User: The target is a bacterial DUF2442 domain-containing protein.

Target sequence: MNIIKRVKPLPNFQIELTYSDGEAILVDFKPVIAQGGVFSRLSDPDLFNQVKAGGDGRYIEWPNGVDFCADALRRQAEQKV

Starting nanobody binder, numbered sequentially along its chain: QVQLQESGGGLVQAGGSLRLSCAASGSTSSISIMGWYRQAPGKLRELVAAITGRGFTDYADSVKGRFTISRDNAKNTVYLQMNSLKAEDTAVYYCNAHDRDAPLGPGYWGQGTQVTVSS

In silico complex, binder last:
Amino acid sequence: MNIIKRVKPLPNFQIELTYSDGEAILVDFKPVIAQGGVFSRLSDPDLFNQVKAGGDGRYIEWPNGVDFCADALRRQAEQKV
Amino acid sequence: QVQLQESGGGLVQAGGSLRLSCAASGSTSSISIMGWYRQAPGKLRELVAAITGRGFTDYADSVKGRFTISRDNAKNTVYLQMNSLKAEDTAVYYCNAHDRDAPLGPGYWGQGTQVTVSS
């Protein structure tokens, strides 16, 4: 079970996630934004930059209700999808 | 595994109404966002409406005021109420669900239901 300790939004719709084991990953959200719908709202930098860890590090979340699981982000980022 | 089943499509005269339903089954606990997309022949698939698990909604500008998305979380079902239908609403309507546990993937798609609006 992966726990996110730090969420750092970066330019070009990237987020650095630091996990409790000290490992950090960089996740590119441009493909998610390109899917459209509610995800395209994240193309607004003011909204994108409000990302935070939720559920004691079990999710990241935005104020508009979008969230992503810490385990899945780590797994999928390592698979380049 | 998640399966999506659309229903409620059909032929309707302009100015009429239809209600689409999409029921999700299988491992549905990870579904966070559900929505409707449509694709007319020769065009790209486009968002119609989406609703998050917390109830936030988003609509394409072309359907605002005419279409309403709603969700029954107990049934894992999303509805699209389509009023004041126009010929340009003719398309195959696809249900889509995003999986919180596979956030970078395409999610789940239904097979689509045809909506045809005659003038």

Reply: All the structures and outcomes I describe are a model's predictions, plausible but not verified by measurement.

User: True or false: making Ile33Asp, Phe56Ala, Arg100Val and Asp101Asn in the starting binder changes predicted binding very little.

Reply: False; predicted binding deteriorates, so the starting design stays. These substitutions span all three binding loops, CDR1 to CDR3, but neither version can be placed reliably on the target, so contacts cannot explain the drop.

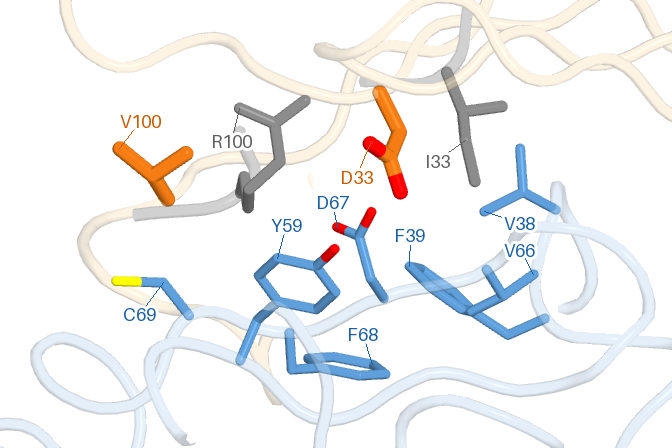
Binder substitutions Arg100Val and Ile33Asp with target Val38, Asp67 and Phe68, showing old side chains in gray, new ones in orange and target residues in blue. Only one of the repeated predictions is pictured each time, with dashes for its possible hydrogen bonds; the discussion ignores those that don't recur across predictions.

User: Should I prioritize Arg100His with Gly105Asn when choosing which binders to make?

Reply: No particular reason; predicted binding is about the same. This CDR3 pair leaves the binder's position uncertain and is not carried forward.

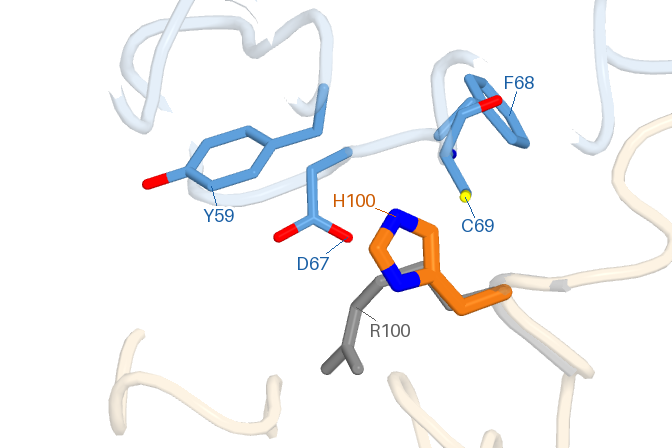
Binder Arg100His with target Tyr59, Asp67, Phe68 and Cys69.

User: Say whether Ile33Phe raises predicted binding.

Reply: It doesn't; modelled binding is essentially flat. A larger, aromatic side chain in CDR1 brings no dependable docking arrangement, and the binder keeps Ile33.

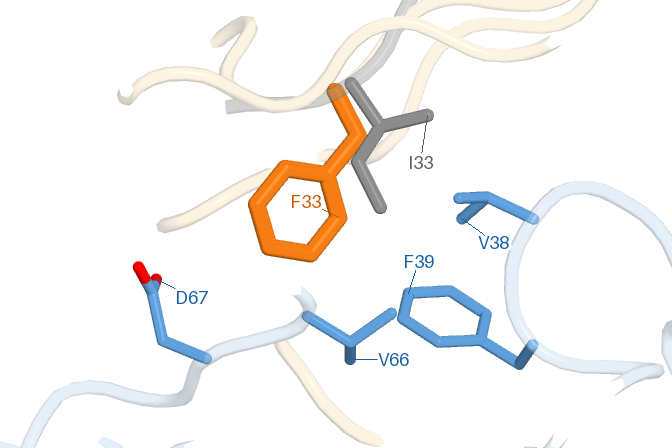
Binder Ile33Phe with target Val38, Phe39, Val66 and Asp67.

User: True or false: Thr52Gln with Phe56Met makes little difference to predicted binding.

Reply: False; binding is expected to weaken, and the pair is dropped. Both new CDR2 side chains are more flexible, but without a trustworthy complex the cause is unclear.

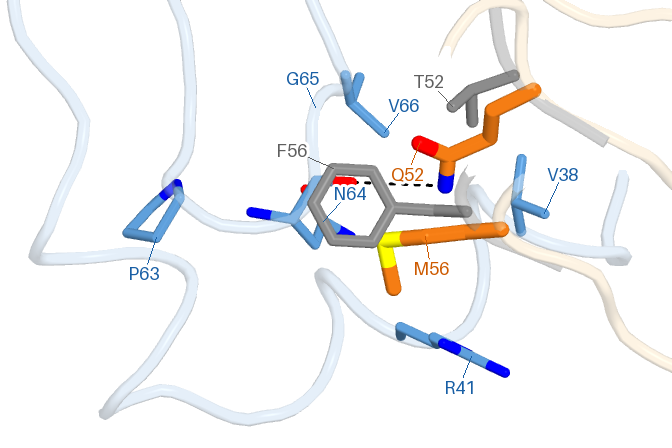
Binder Thr52Gln and Phe56Met with target Val38, Arg41, Asn64 and Gly65.

User: Should I prioritize Asp58Leu?

Reply: No, deprioritize it; predicted binding falls. The trial replaces a negative charge in CDR2 with a hydrophobic group. That suggests the aspartate is useful, and it stays, though no target partner can be assigned here.

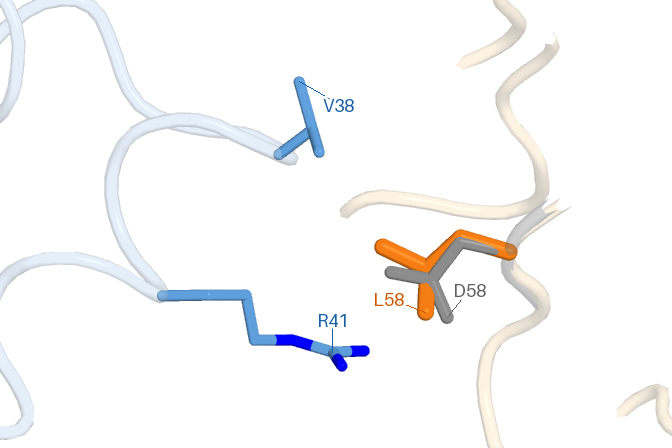
Binder Asp58Leu with target Val38 and Arg41, the old binder overlaid on the new pose.

User: Say whether Phe56Gly, Asp58Gly, Asp101Met and Pro103Ala together raise predicted binding.

Reply: They don't; they lower it, and the starting design stands. Adding glycines and removing a proline may loosen CDR2 and CDR3, but how either binder meets the target remains unresolved.

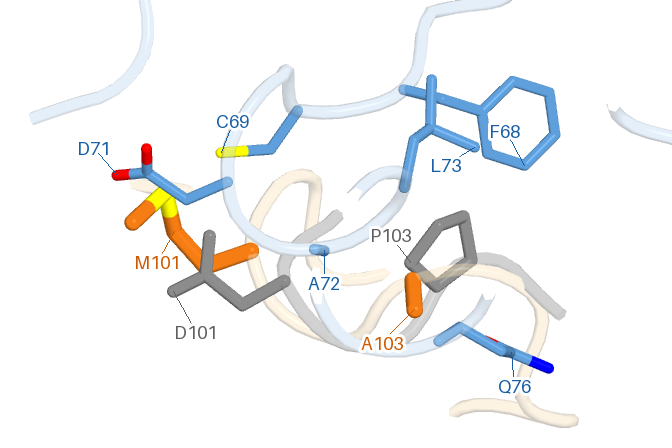
Binder Pro103Ala and Asp101Met with target Phe68, Ala72, Leu73 and Gln76.

User: True or false: combining Phe56Ile, Arg100Tyr, Ala102Val and Gly105His hardly changes predicted binding.

Reply: False; predicted binding improves, making this the best design so far. The binder now takes a well-defined position. In CDR3, its Tyr100 lies against target Asp67, Phe68 and Cys69, with a hydrogen bond between its backbone and that of Cys69. Binder Ile56 rests on target Gly65, while binder Val102 and His105 only graze target Ala72 and Gln35, respectively. The tyrosine plausibly anchors the loop along a target strand, though the gain belongs to the whole set.

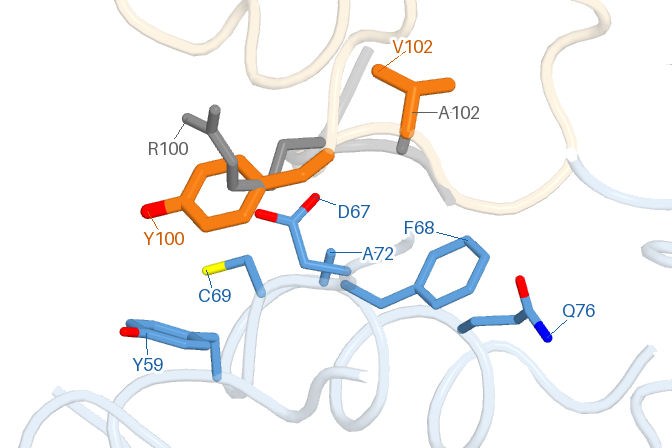
Binder Arg100Tyr and Ala102Val with target Asp67, Phe68, Cys69 and Ala72.

User: Should I prioritize adding Asp101Ser and Leu104Ala to that design?

Reply: Yes; predicted binding rises, and both CDR3 substitutions are carried forward. Binder Asp101 has a salt bridge and a backbone hydrogen bond to target Arg75, whereas serine only brushes that area. Binder Leu104 sits against target Pro31, Val32 and Gln76, whereas alanine just reaches Gln35 and Gln76. Binder Arg54 also loses its packing against target Tyr59 and its salt bridge to Asp67. With so much contact lost, the interface does not explain the improvement.

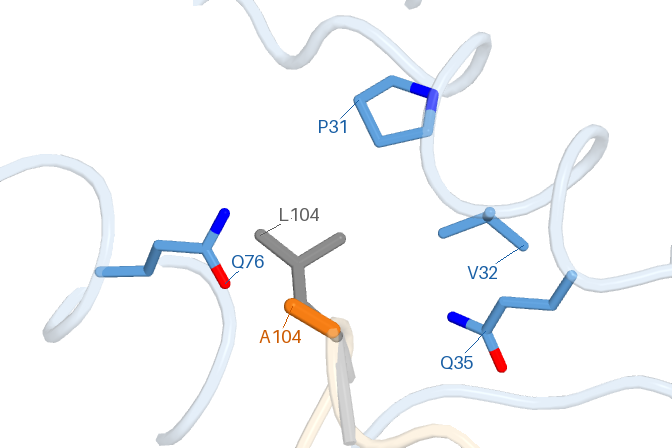
Binder Leu104Ala with target Pro31, Val32, Gln35 and Gln76.

User: Say whether Arg54Glu with Tyr100Gln raises predicted binding.

Reply: It doesn't; computed binding drops, and neither is kept. In CDR2, binder Arg54 forms a salt bridge with target Glu61, and glutamate puts like charges together instead. Binder Gln100 retains the backbone bond to target Cys69 and hydrogen-bonds to Asp67, but gives up the ring's contacts with target Tyr59 and Phe68. Repulsion, lost packing or both could be responsible.

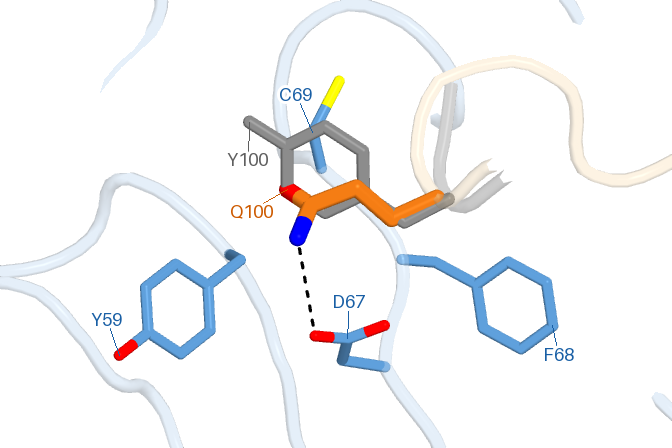
Binder Tyr100Gln with target Tyr59, Asp67, Phe68 and Cys69.

User: True or false: compared with the best design so far, Pro103Phe changes predicted binding very little.

Reply: False; predicted binding improves greatly, and the substitution is adopted. Proline at this CDR3 position contacts target Phe68, Ala72, Leu73 and Gln76. Phenylalanine leaves Ala72, keeps the others and extends to target Val27, Phe29 and Val32. The backbone of binder His105 also gains a hydrogen bond to target Gln35. As the only substitution, it earns the credit, probably because the ring fills a hydrophobic pocket that proline only partly occupies.

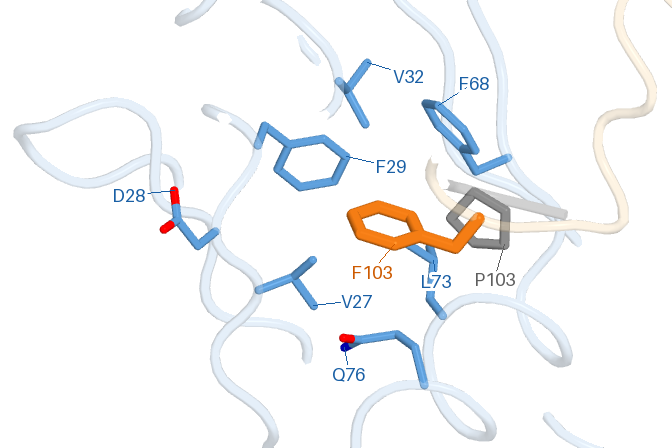
Binder Pro103Phe with target Val27, Phe29, Val32, Phe68 and Leu73.

User: Should I prioritize Tyr100Lys with Phe103Arg?

Reply: No, set the pair aside; predicted binding falls sharply. Binder Lys100 holds the backbone bond to target Cys69, but its packing shrinks to Asp67. Binder Arg103 loses target Phe29 and Val32 and brings a positive charge near target Lys80. Placing a charge among nonpolar residues is generally costly and may add to the damage.

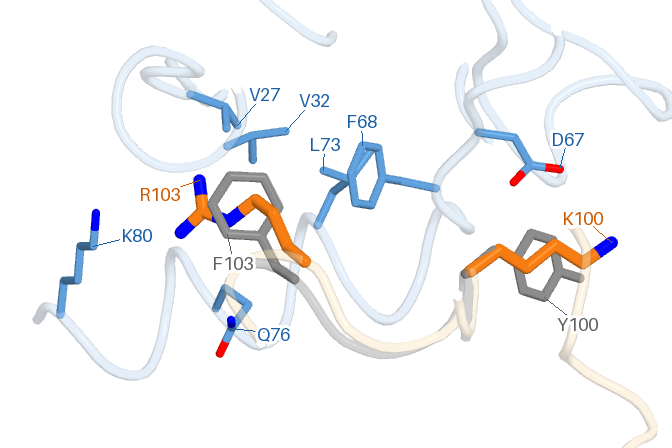
Binder Phe103Arg and Tyr100Lys with target Val27, Asp67, Phe68 and Lys80.

User: Say whether Tyr59Phe and Tyr100Val in the binder raise predicted binding.

Reply: They don't; they lower it substantially and are discarded. The binder's Tyr59, in CDR2, makes a backbone hydrogen bond to target Arg41, which fades to a faint contact with phenylalanine. Binder Val100 keeps its backbone bond and still rests on target Asp67, but no longer on target Tyr59, Phe68 or Cys69. Valine may be too short to cover that surface, although the trial does not separate the substitutions.

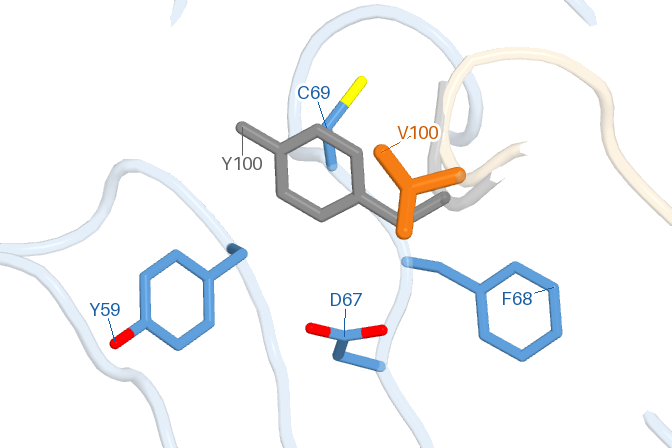
Binder Tyr100Val with target Tyr59, Asp67, Phe68 and Cys69.

User: True or false: Tyr100Trp with Phe103Trp leaves predicted binding much as it is.

Reply: False; modelled binding deteriorates, so the smaller rings stay. Binder Trp100 loses contact with target Phe68, while binder Trp103 meets the same residues as phenylalanine. The bulkier rings may fit less comfortably, but the contacts offer only a partial explanation.

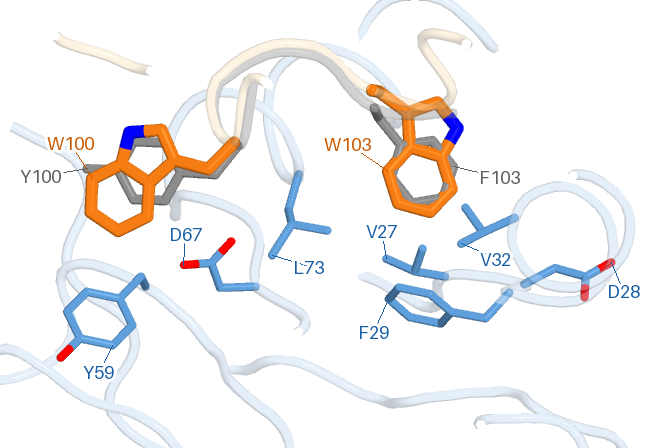
Binder Phe103Trp and Tyr100Trp with target Val27, Phe29, Tyr59 and Asp67.

User: Is Thr52Trp with Tyr100His worth prioritizing?

Reply: No; predicted binding falls steeply. In the best design so far, which stays, binder Thr52 sits against target Gly65 and binder Tyr100 lies farther along the same strand. The variant can no longer be placed reliably. Tryptophan might crowd the strand, or histidine might cover it poorly, but there are no dependable new contacts to check.

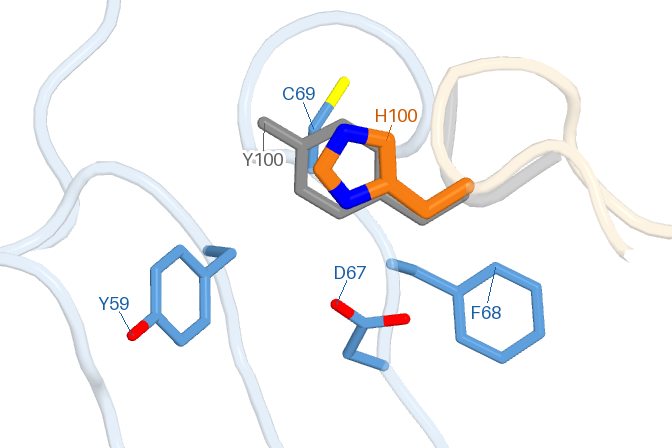
Binder Tyr100His with target Tyr59, Asp67, Phe68 and Cys69.

User: Say whether Ile33Thr, Tyr59Phe, Tyr100Trp and Phe103Tyr together raise predicted binding.

Reply: They don't; binding is predicted to be far weaker, and none is kept. Binder Thr33 trades isoleucine's packing against target Val66 for a glancing contact with Val38. Binder Tyr103 hydrogen-bonds to the backbone of target Asp28 but loses Phe68 and Leu73. Binder Phe59 and Trp100 preserve the existing contacts this time, and binder Arg54 regains its salt bridge to target Asp67. Added polarity at binder positions 33 and 103 may cost more in packing than the new bonds repay, though no substitution is isolated.

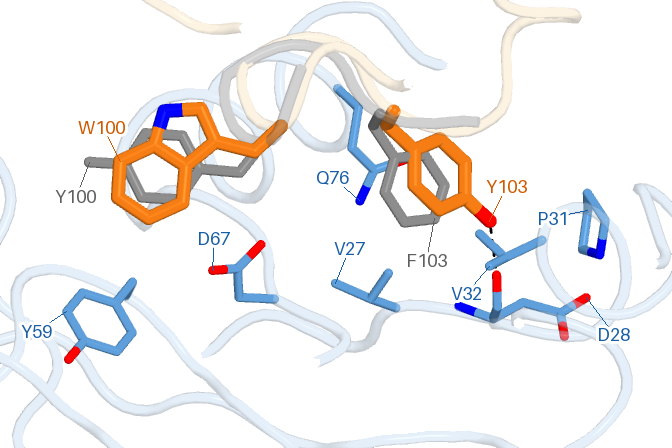
Binder Phe103Tyr and Tyr100Trp with target Val27, Asp28, Val32, Tyr59 and Asp67.

User: True or false: Thr28Ile changes predicted binding very little.

Reply: True. Neither side chain at this CDR1 position makes lasting contact with the target, which probably explains the indifference. The binder keeps Thr28.

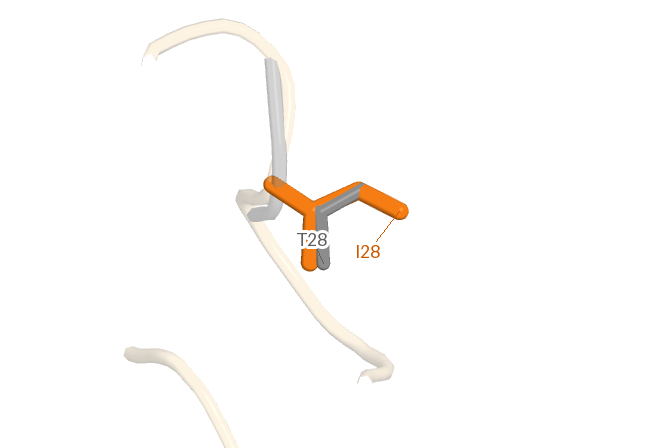
Binder Thr28Ile, with no target residue near enough to draw.

User: Should I prioritize Ser32Arg with Arg54Ser?

Reply: No, leave both out; expected binding drops a long way. In CDR1, binder Arg32 replaces serine's hydrogen bond to target Asp67 with packing and a salt bridge, and binder Ile33 gains contact with target Val38. However, binder Ser54 loses the salt bridge to target Glu61. Binder His98 also loses its hydrogen bond to the backbone of target Asp67 and its contact with Phe68. These losses seem to outweigh the new charge pair.

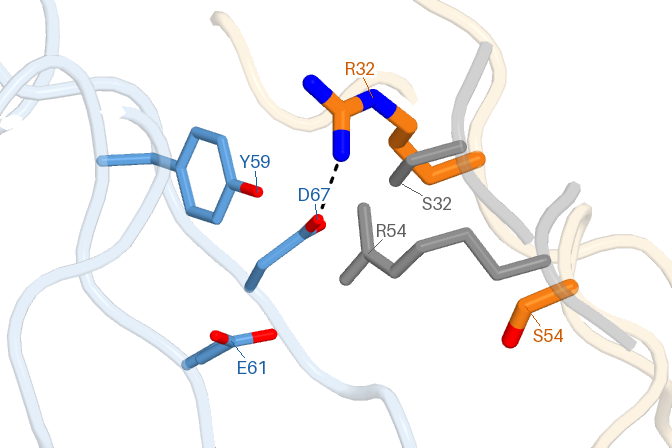
Binder Ser32Arg and Arg54Ser with target Tyr59, Glu61 and Asp67.

User: Say whether Tyr100Val with Ala104Leu raises predicted binding.

Reply: It doesn't; it lowers it greatly, so the best design so far stands. Binder Leu104 lies against target Pro31, Val32 and Gln35, where alanine makes only light contacts. But binder Val100 stops packing against target Tyr59 and Cys69, despite keeping the backbone bond, and binder His98 again loses its hold on target Asp67 and Phe68. The steep decline in both trials containing Tyr100Val points toward the missing ring, without proving it.

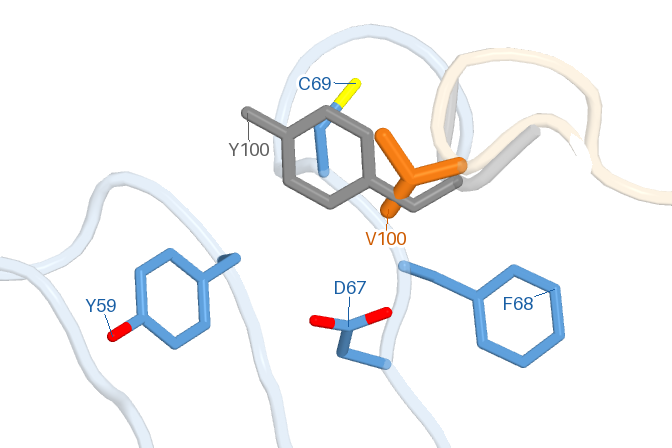
Binder Tyr100Val with target Tyr59, Asp67, Phe68 and Cys69.

User: True or false: Ile33Leu with His105Gly has little effect on predicted binding.

Reply: False; predicted binding improves, and both are kept. Binder Leu33 retains isoleucine's contact with target Val66 and adds Val38. Binder Gly105 makes the same backbone hydrogen bond to target Gln35 as histidine, so that bond needs no side chain. Leucine may span the valines better, though glycine could also contribute.

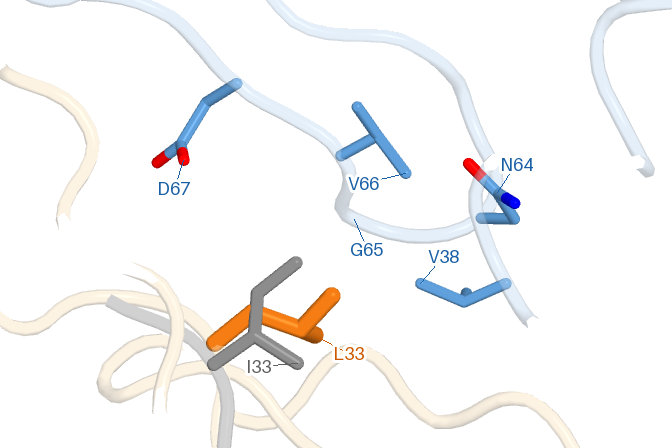
Binder Ile33Leu with target Val38, Gly65 and Val66.

User: Which design is best overall?

Reply: The predictions favor that last design, by a wide margin over the start. It carries Ile33Leu, Phe56Ile, Arg100Tyr, Asp101Ser, Ala102Val, Pro103Phe and Leu104Ala, with position 105 back to glycine.

Final sequence: QVQLQESGGGLVQAGGSLRLSCAASGSTSSISLMGWYRQAPGKLRELVAAITGRGITDYADSVKGRFTISRDNAKNTVYLQMNSLKAEDTAVYYCNAHDYSVFAGPGYWGQGTQVTVSS

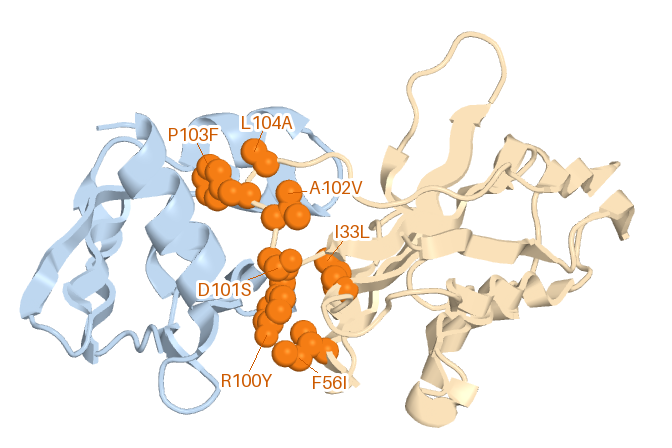
The whole final complex, with the target pale blue, the binder pale orange and side chains that differ from the start as orange spheres.

User: What does this target want from a binder?

Reply: The predictions favor aromatic anchors in CDR3. The clearest is phenylalanine at binder position 103, among target Val27, Phe29, Val32, Phe68 and Leu73. Tyrosine at binder position 100 covers target Tyr59 and the strand from Asp67 to Cys69, which binder His98 also holds.

Around them, the favored design places a hydrophobic Leu33 against target Val38 and Val66, and a small, polar Ser32 beside target Asp67. Charges are complementary, with binder Arg54 meeting target Glu61 and Asp67, and binder Asp58 meeting target Arg41. Binder Thr52 and Ile56 rest on target Gly65. The binder's framework Tyr37 and Leu47 contact target Gly37 and Val38, though no trial varies them.

The predictions disfavor designs that put charge, a hydroxyl or extra bulk at binder position 103, replace Tyr100, make position 33 polar, enlarge Thr52, or give up the charges at 54 and 58. Most of those warnings come from combined substitutions, so they are less certain than the predicted benefit of Pro103Phe.